User: How does this 89-residue minibinder sit on its target, a bacterial YchJ-like middle NTF2-like domain-containing protein?

Target: MSDCPCGSTRAFSECCEPIINGDVKADRAEALIRARYTAHTTGAMDFILATHHPSTRSDIDETATARWARESQWLGLEILSVEGGEATDTSARIEFIARYRDAARRRHTHHERGVFEKYHGQWYFRDAEVPDVNQFRRNAPKQGRNEVCACGSGKKYKKCCSTA

Starting design: QKLKGYRVEVRGPEGEEDEDEDEDERVREIIITFEKPVPESELKEYKKLVREEFNLPPKQAAQMTRLKDGRVRMRALASGNRVREIEVQ

This is the structural model for those sequences.
Amino acid sequence: MSDCPCGSTRAFSECCEPIINGDVKADRAEALIRARYTAHTTGAMDFILATHHPSTRSDIDETATARWARESQWLGLEILSVEGGEATDTSARIEFIARYRDAARRRHTHHERGVFEKYHGQWYFRDAEVPDVNQFRRNAPKQGRNEVCACGSGKKYKKCCSTA
Amino acid sequence: QKLKGYRVEVRGPEGEEDEDEDEDERVREIIITFEKPVPESELKEYKKLVREEFNLPPKQAAQMTRLKDGRVRMRALASGNRVREIEVQ
């Protein structure tokens, strides 16, 4: 019994596999993004295409997507934030990182905000948005990270107190 | 079809020189500005051409903004490894 590639720490057979096989529908948007990530790791292209929202499905380059999934060594999924997407919601936004190694063995970070919609009672991936990476950095004072630490150590704040 | 007439600007997160982070995996912001106006009917094809020109993943998210003069700015995120490939081109 192997852990699910999505990083939930549940067995694959009890986490994403039933969703990918169509035995169970994702009951929330987060379950769908985990299953879609896992489908990339297993090459389950029918699931990836079928769970794309009908209004945007024709935009998918199926051949390129299958090649990307097949040629990548998938290293993990990290869910950064979830907005909406519970059973009673009709939309969701999930910011995530998928890490992979390409065919040339170089490491990459795929960072985006997925837009999800419920359509006829099922969750679909509809679109991707570009996150604001600079917003995260603006919440920490830039000068404070490079200023001498107030603790009196003589070290910069980012190397002294920011690591606590 | 070949993509022509653009400028590329690459940004990192502000104050980001954390010695423990892998620069090759660090996410960078790529901003592409096309030097001539792009008609609305061609935006989807331009997105495709950008992905091909810069060897981006087929599902690369891109934010398109139209400037006052009709030019289009495209914003995307890429890892450091991808950025170095872009700069070498």

Advisor: Binder L77 nestles among target H111, V130, P131 and V133, while binder E25, S79, N81, R82 and E85 line the target's R106–T109 strand. Binder P57 and P58 rest against target W68, in a helix. All structures and binding effects here are computed, not measured. Residues are the binder's unless marked as the target's.

User: What happens with E16H, E21D and P58V?

Advisor: Of these loop residues, only P58 holds the target, at its A64 and W68. The mutant is a far poorer predicted binder and cannot be placed reliably. Losing proline's rigid ring may unsettle the loop, though that substitution isn't isolated. The starting design remains the incumbent, the best so far and the base for each mutant.

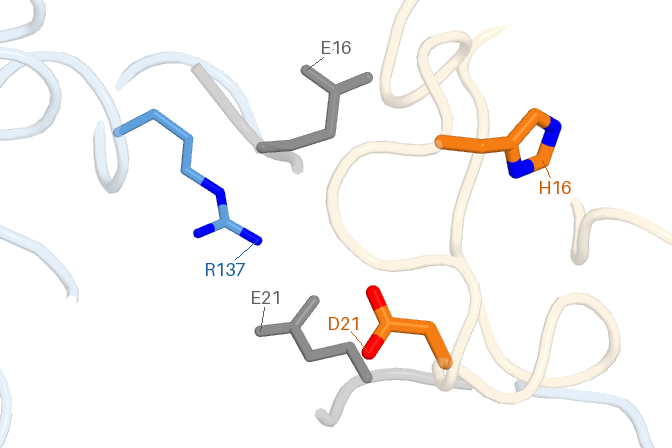
E21D and E16H near target R137, with old side chains gray, new ones orange and target residues blue. Throughout, dashed lines are the polar contacts of just the one model drawn; the text goes by what most predictions agree on, which may be fewer bonds.

User: And D20E, E21I and E25V?

Advisor: In this loop, D20 and E21 have no lasting partners, while E25 forms salt bridges with target R99 and R107. This is a better predicted binder and becomes the incumbent. V25 keeps the packing against target R107 and a backbone hydrogen bond to target T109, while E20 and I21 graze target R145 and K142. D22 now pairs with target R107 and V27 reaches target F136, so an adjusted fit may explain the gain.

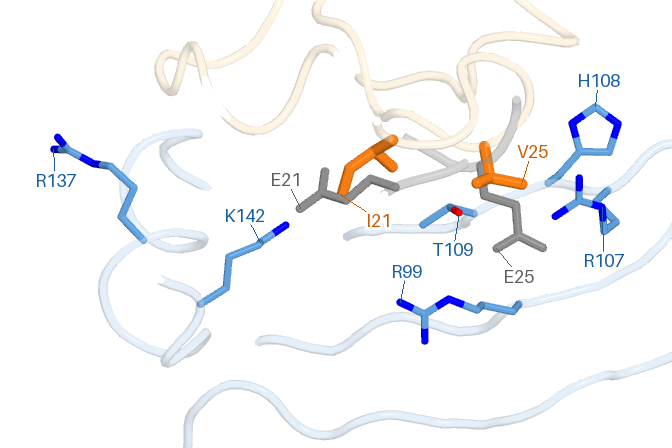
E25V and E21I with target R99, R107, T109 and K142.

User: What about N55G?

Advisor: N55 is a loop residue with no regular target partner, yet replacing it gives a poorer predicted binder. S79 trades target H108 for the backbone of target T109, and V27 leaves target F136. Glycine may loosen the loop leading to P57 and P58.

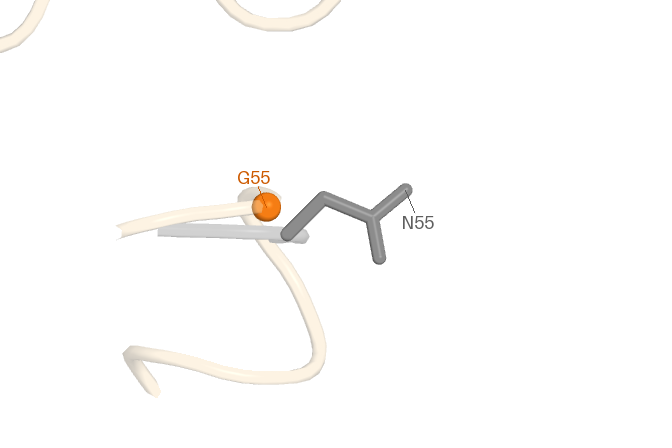
N55G, with no target residue near enough to draw.

User: How does V25M fare?

Advisor: V25 lies against target R107 and bonds to target T109. With methionine, the design is a poorer predicted binder, despite keeping both contacts and adding target R99 and H108. Ordering a long, flexible side chain may cost more than the extra packing returns.

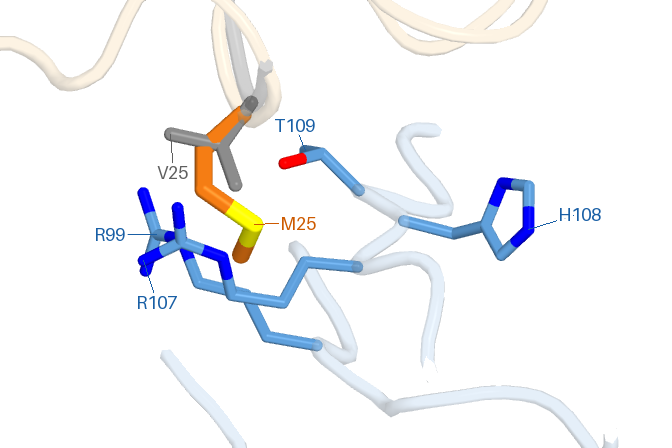
V25M beside target R99, R107, H108 and T109.

User: What do K59Q, Q63S and R82L do?

Advisor: Loop residue K59 sits near the like-charged target R36, strand residue Q63 meets target V130, and helical R82 hydrogen-bonds to target Y100 and H108. Predicted binding is about unchanged, so the incumbent stays. Q59 bonds to target T65, S63 only skims target V130, and L82 retains packing against target H108 without the hydrogen bonds. Relief of repulsion may offset the losses.

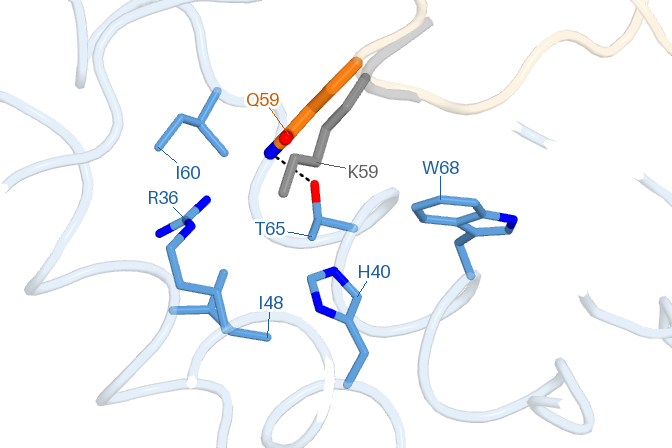
K59Q among target R36, H40, T65 and W68.

User: And V25E, E42K and K59Q?

Advisor: V25 contacts target R107 and T109, helical E42 has no partner, and K59 neighbors target R36. The result is a comparable predicted binder and is not kept. E25 preserves valine's contacts and Q59 bonds to target H52, but D22 loses its salt bridge. This cautions against crediting valine alone for the earlier gain.

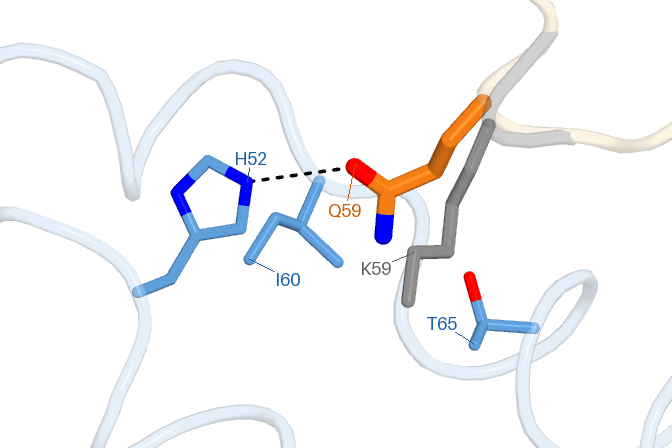
K59Q with target H52, I60 and T65.

User: What follows from P58T, R75Y and N81D?

Advisor: P58 rests on target A64, T65 and W68. Strand residue R75 and helical N81 bond to the target backbone at its P131 and R107, respectively. This mutant is a much poorer predicted binder, with no dependable placement. Three anchors change together, and any of them could be responsible.

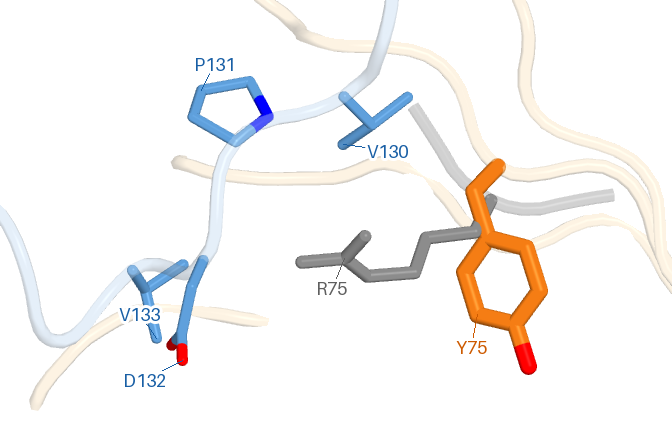
R75Y near target V130, P131, D132 and V133.

User: What about A76L?

Advisor: A76, on the strand between R75 and L77, just brushes target V130. Leucine makes a better predicted binder, the new incumbent. Its own contact stays marginal, while S79 switches its hydrogen bond from target H108 to the backbone of target T109. N55G produces that switch too, so the contacts don't explain the gain. Leucine might steady the binder's own fold.

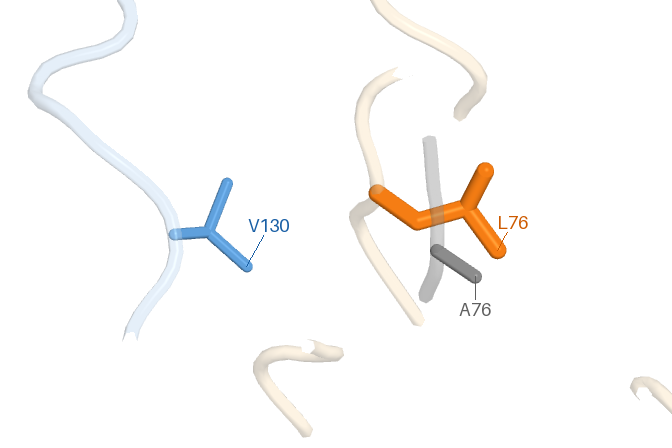
A76L beside target V130.

User: How about S41D, M64A and R82L?

Advisor: Helical S41 and strand residue M64 lie outside the interface, while R82 engages target Y100 and H108. Together the substitutions give a poorer predicted binder. L82 loses the bond to target Y100 and scarcely reaches target H108. That may contribute, as might shrinking M64 within the fold.

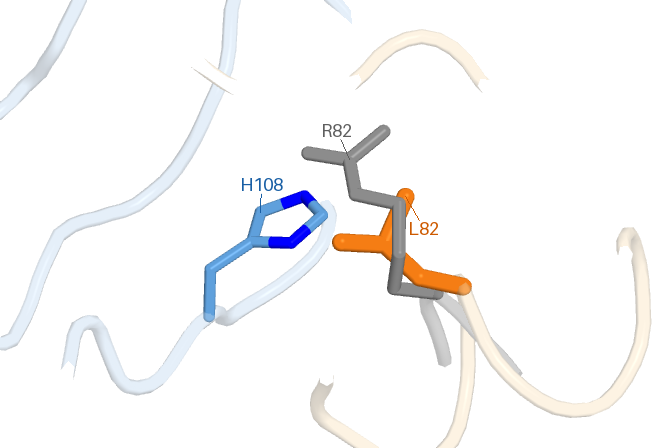
R82L next to target H108.

User: And E45K, R73Q and R82L?

Advisor: Neither helical E45 nor strand residue R73 holds the target, and R82 has the same partners. This is a poorer predicted binder. L82 still leans on target H108 but cannot bond to target Y100, and V27 loses target F136. Arginine may suit this polar spot better, although R82L also appears in a neutral mutant.

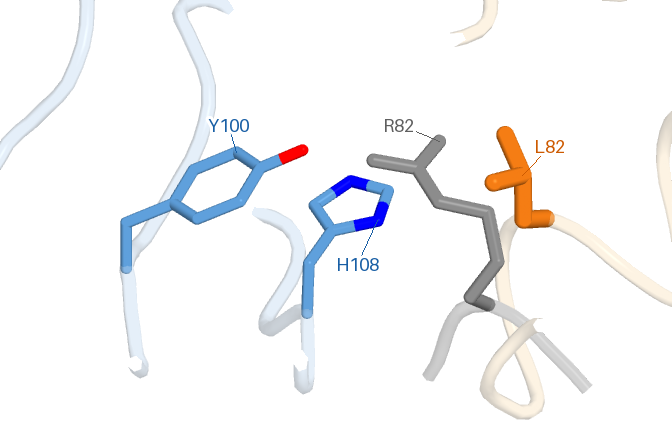
R82L with target Y100 and H108.

User: What happens with P13M, P58R and K59A?

Advisor: Loop residue P13 grazes target F136, P58 sits on the target helix, and K59 contacts target H40 and W68. The mutant is a far poorer predicted binder whose position is uncertain. P58 is again a suspect, since a long, charged arginine is an unlikely substitute for a compact ring against tryptophan.

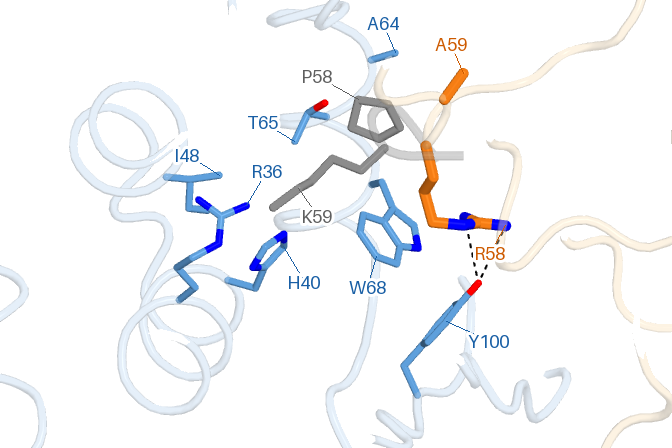
K59A and P58R among target H40, A64, T65 and W68.

User: What about E53H, K59G and A62I?

Advisor: Helical E53 has no partner, K59 bonds to target H40 but lies near target R36, and loop residue A62 skims target V130. A better predicted binder results and takes over as incumbent. H53 stays unengaged, I62 still only skims target V130, and G59 lightly meets target E112 and A128. A61 gains a backbone hydrogen bond to target E112. Removing a repelling charge and letting the loop resettle could explain this, though no substitution is isolated.

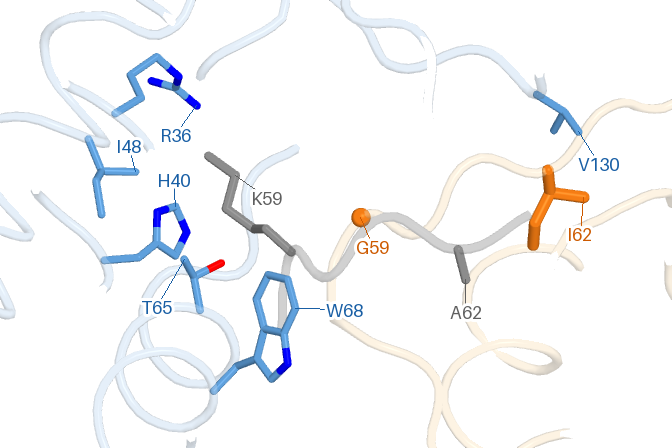
K59G and A62I with target R36, H40, W68 and V130.

User: And G12V, E16Q and R28K?

Advisor: Loop residues G12 and E16 and strand residue R28 all lack persistent target contacts. The mutant is a poorer predicted binder and docks differently. The replacements make no lasting contacts either, leaving the cause unclear.

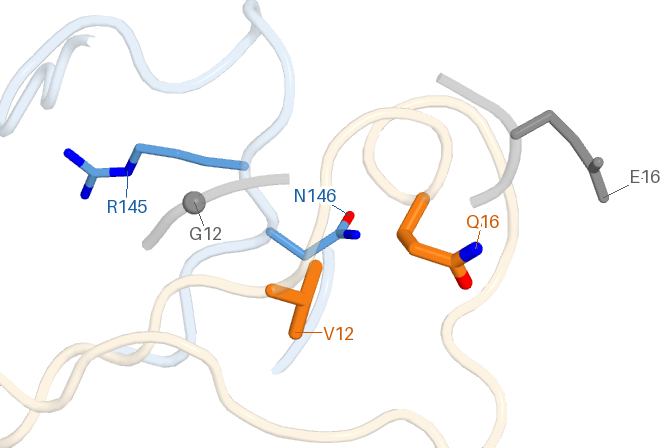
G12V and E16Q near target R145 and N146.

User: What does E85S do?

Advisor: Helical E85 forms a salt bridge with target R106 but sits near the acidic target D102. Serine gives a similar predicted binder, so the incumbent stands. S85 hardly reaches target R106, and R82 regains its bond to target Y100. Lost attraction and lost repulsion may roughly cancel.

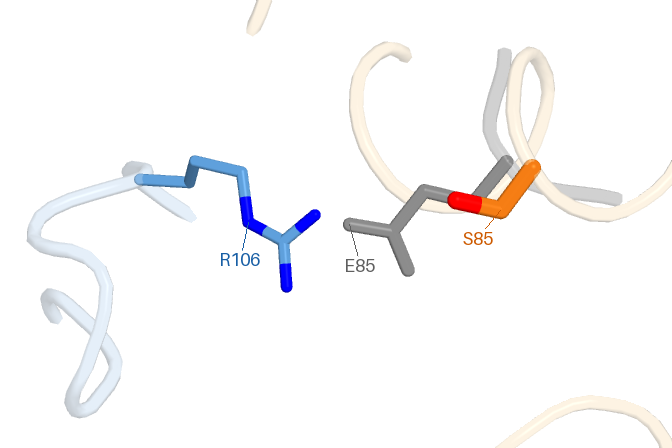
E85S beside target R106.

User: How do E19K, D24R and L77I fare?

Advisor: In the loop, E19 brushes target K156 and D24 pairs with target R107, while L77 fills the patch around target V130. This is a poorer predicted binder. K19 has no partner, R24 approaches the positive target R99, and both salt bridges to target R107 disappear. I77 loses target H111. Charge reversal and altered branching are both plausible causes.

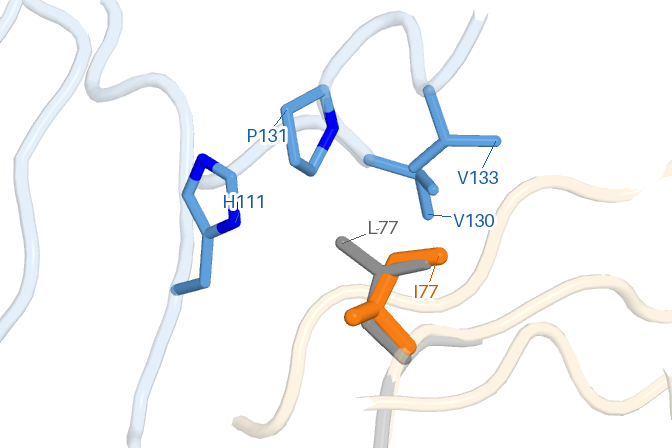
L77I among target H111, V130, P131 and V133.

User: What about D18E, A61T and E85I?

Advisor: Loop residue D18 is unengaged, A61 fits against target E112 and A128–V130, and E85 pairs with target R106. The outcome is a much poorer predicted binder without a trustworthy docking. Since position 85 tolerates serine, crowding by T61 seems likelier, though I85 cannot be excluded.

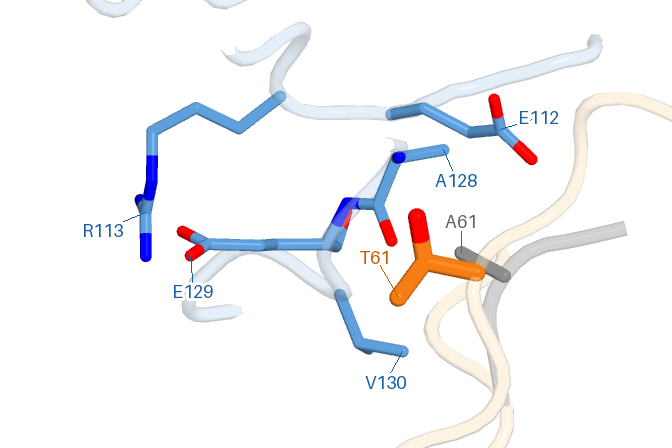
A61T with target E112, A128, E129 and V130.

User: And E16N, D22T and I62S?

Advisor: E16 has no partner, D22 pairs with target R107, and I62 grazes target V130. These loop substitutions yield a poorer predicted binder. N16 and S62 change little in their own contacts, but T22 loses the salt bridge and A61 its bond to target E112. Either loss may matter.

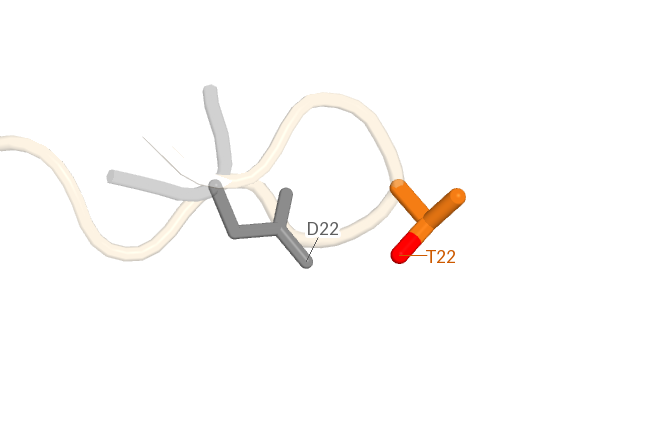
D22T, with no target residue near enough to draw.

User: What happens with E19W, I21K and R75H?

Advisor: E19 and I21 lightly touch the target's G154–K156 loop, while R75 lies on target V130 and bonds to the backbone of target P131. The mutant is a poorer predicted binder and sits differently. W19 and K21 are unengaged, and H75 only brushes target V130. Histidine may be too short to replace arginine, though the loop substitutions could contribute.

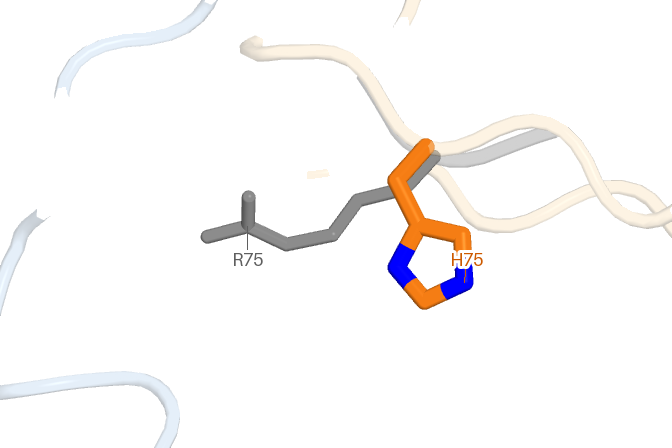
R75H, with no target residue within drawing range.

User: Which design is best overall?

Advisor: The incumbent carrying D20E, E21I, E25V, E53H, K59G, A62I and A76L is a far better predicted binder than the start, with a confidently modelled interface.

Final design: QKLKGYRVEVRGPEGEEDEEIDEDVRVREIIITFEKPVPESELKEYKKLVREHFNLPPGQAIQMTRLKDGRVRMRLLASGNRVREIEVQ

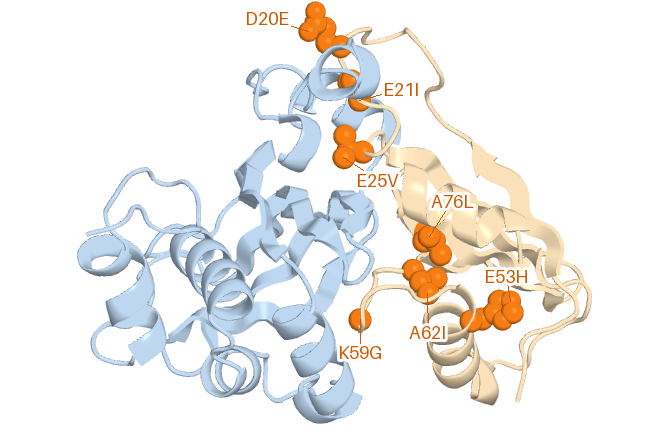
The final complex, with the target pale blue, the binder pale orange and side chains that differ from the start as orange spheres.

User: What does this target want from a binder?

Advisor: The predictions favor leucine at 77 against target H111, V130, P131 and V133, with a long arginine at 75 reaching the target backbone. They favor prolines at 57 and 58 against target W68 and a small alanine at 61, whose backbone bonds to target E112. Glycine at 59 fits this arrangement.

Along the target's R106–T109 strand, the preferred design has acidic D22 and D24 for target R107, hydrogen bonds from V25, S79 and N81, and R82 against target H108. Leucine at 76 is the only substitution that improves predicted binding in isolation, while position 85 tolerates serine.

The predictions disfavor glycine at 55 and methionine at 25. Less certainly, because the substitutions come in groups, they argue against replacing P58, R75 or L77, enlarging A61, or removing the negative charges at 22 and 24.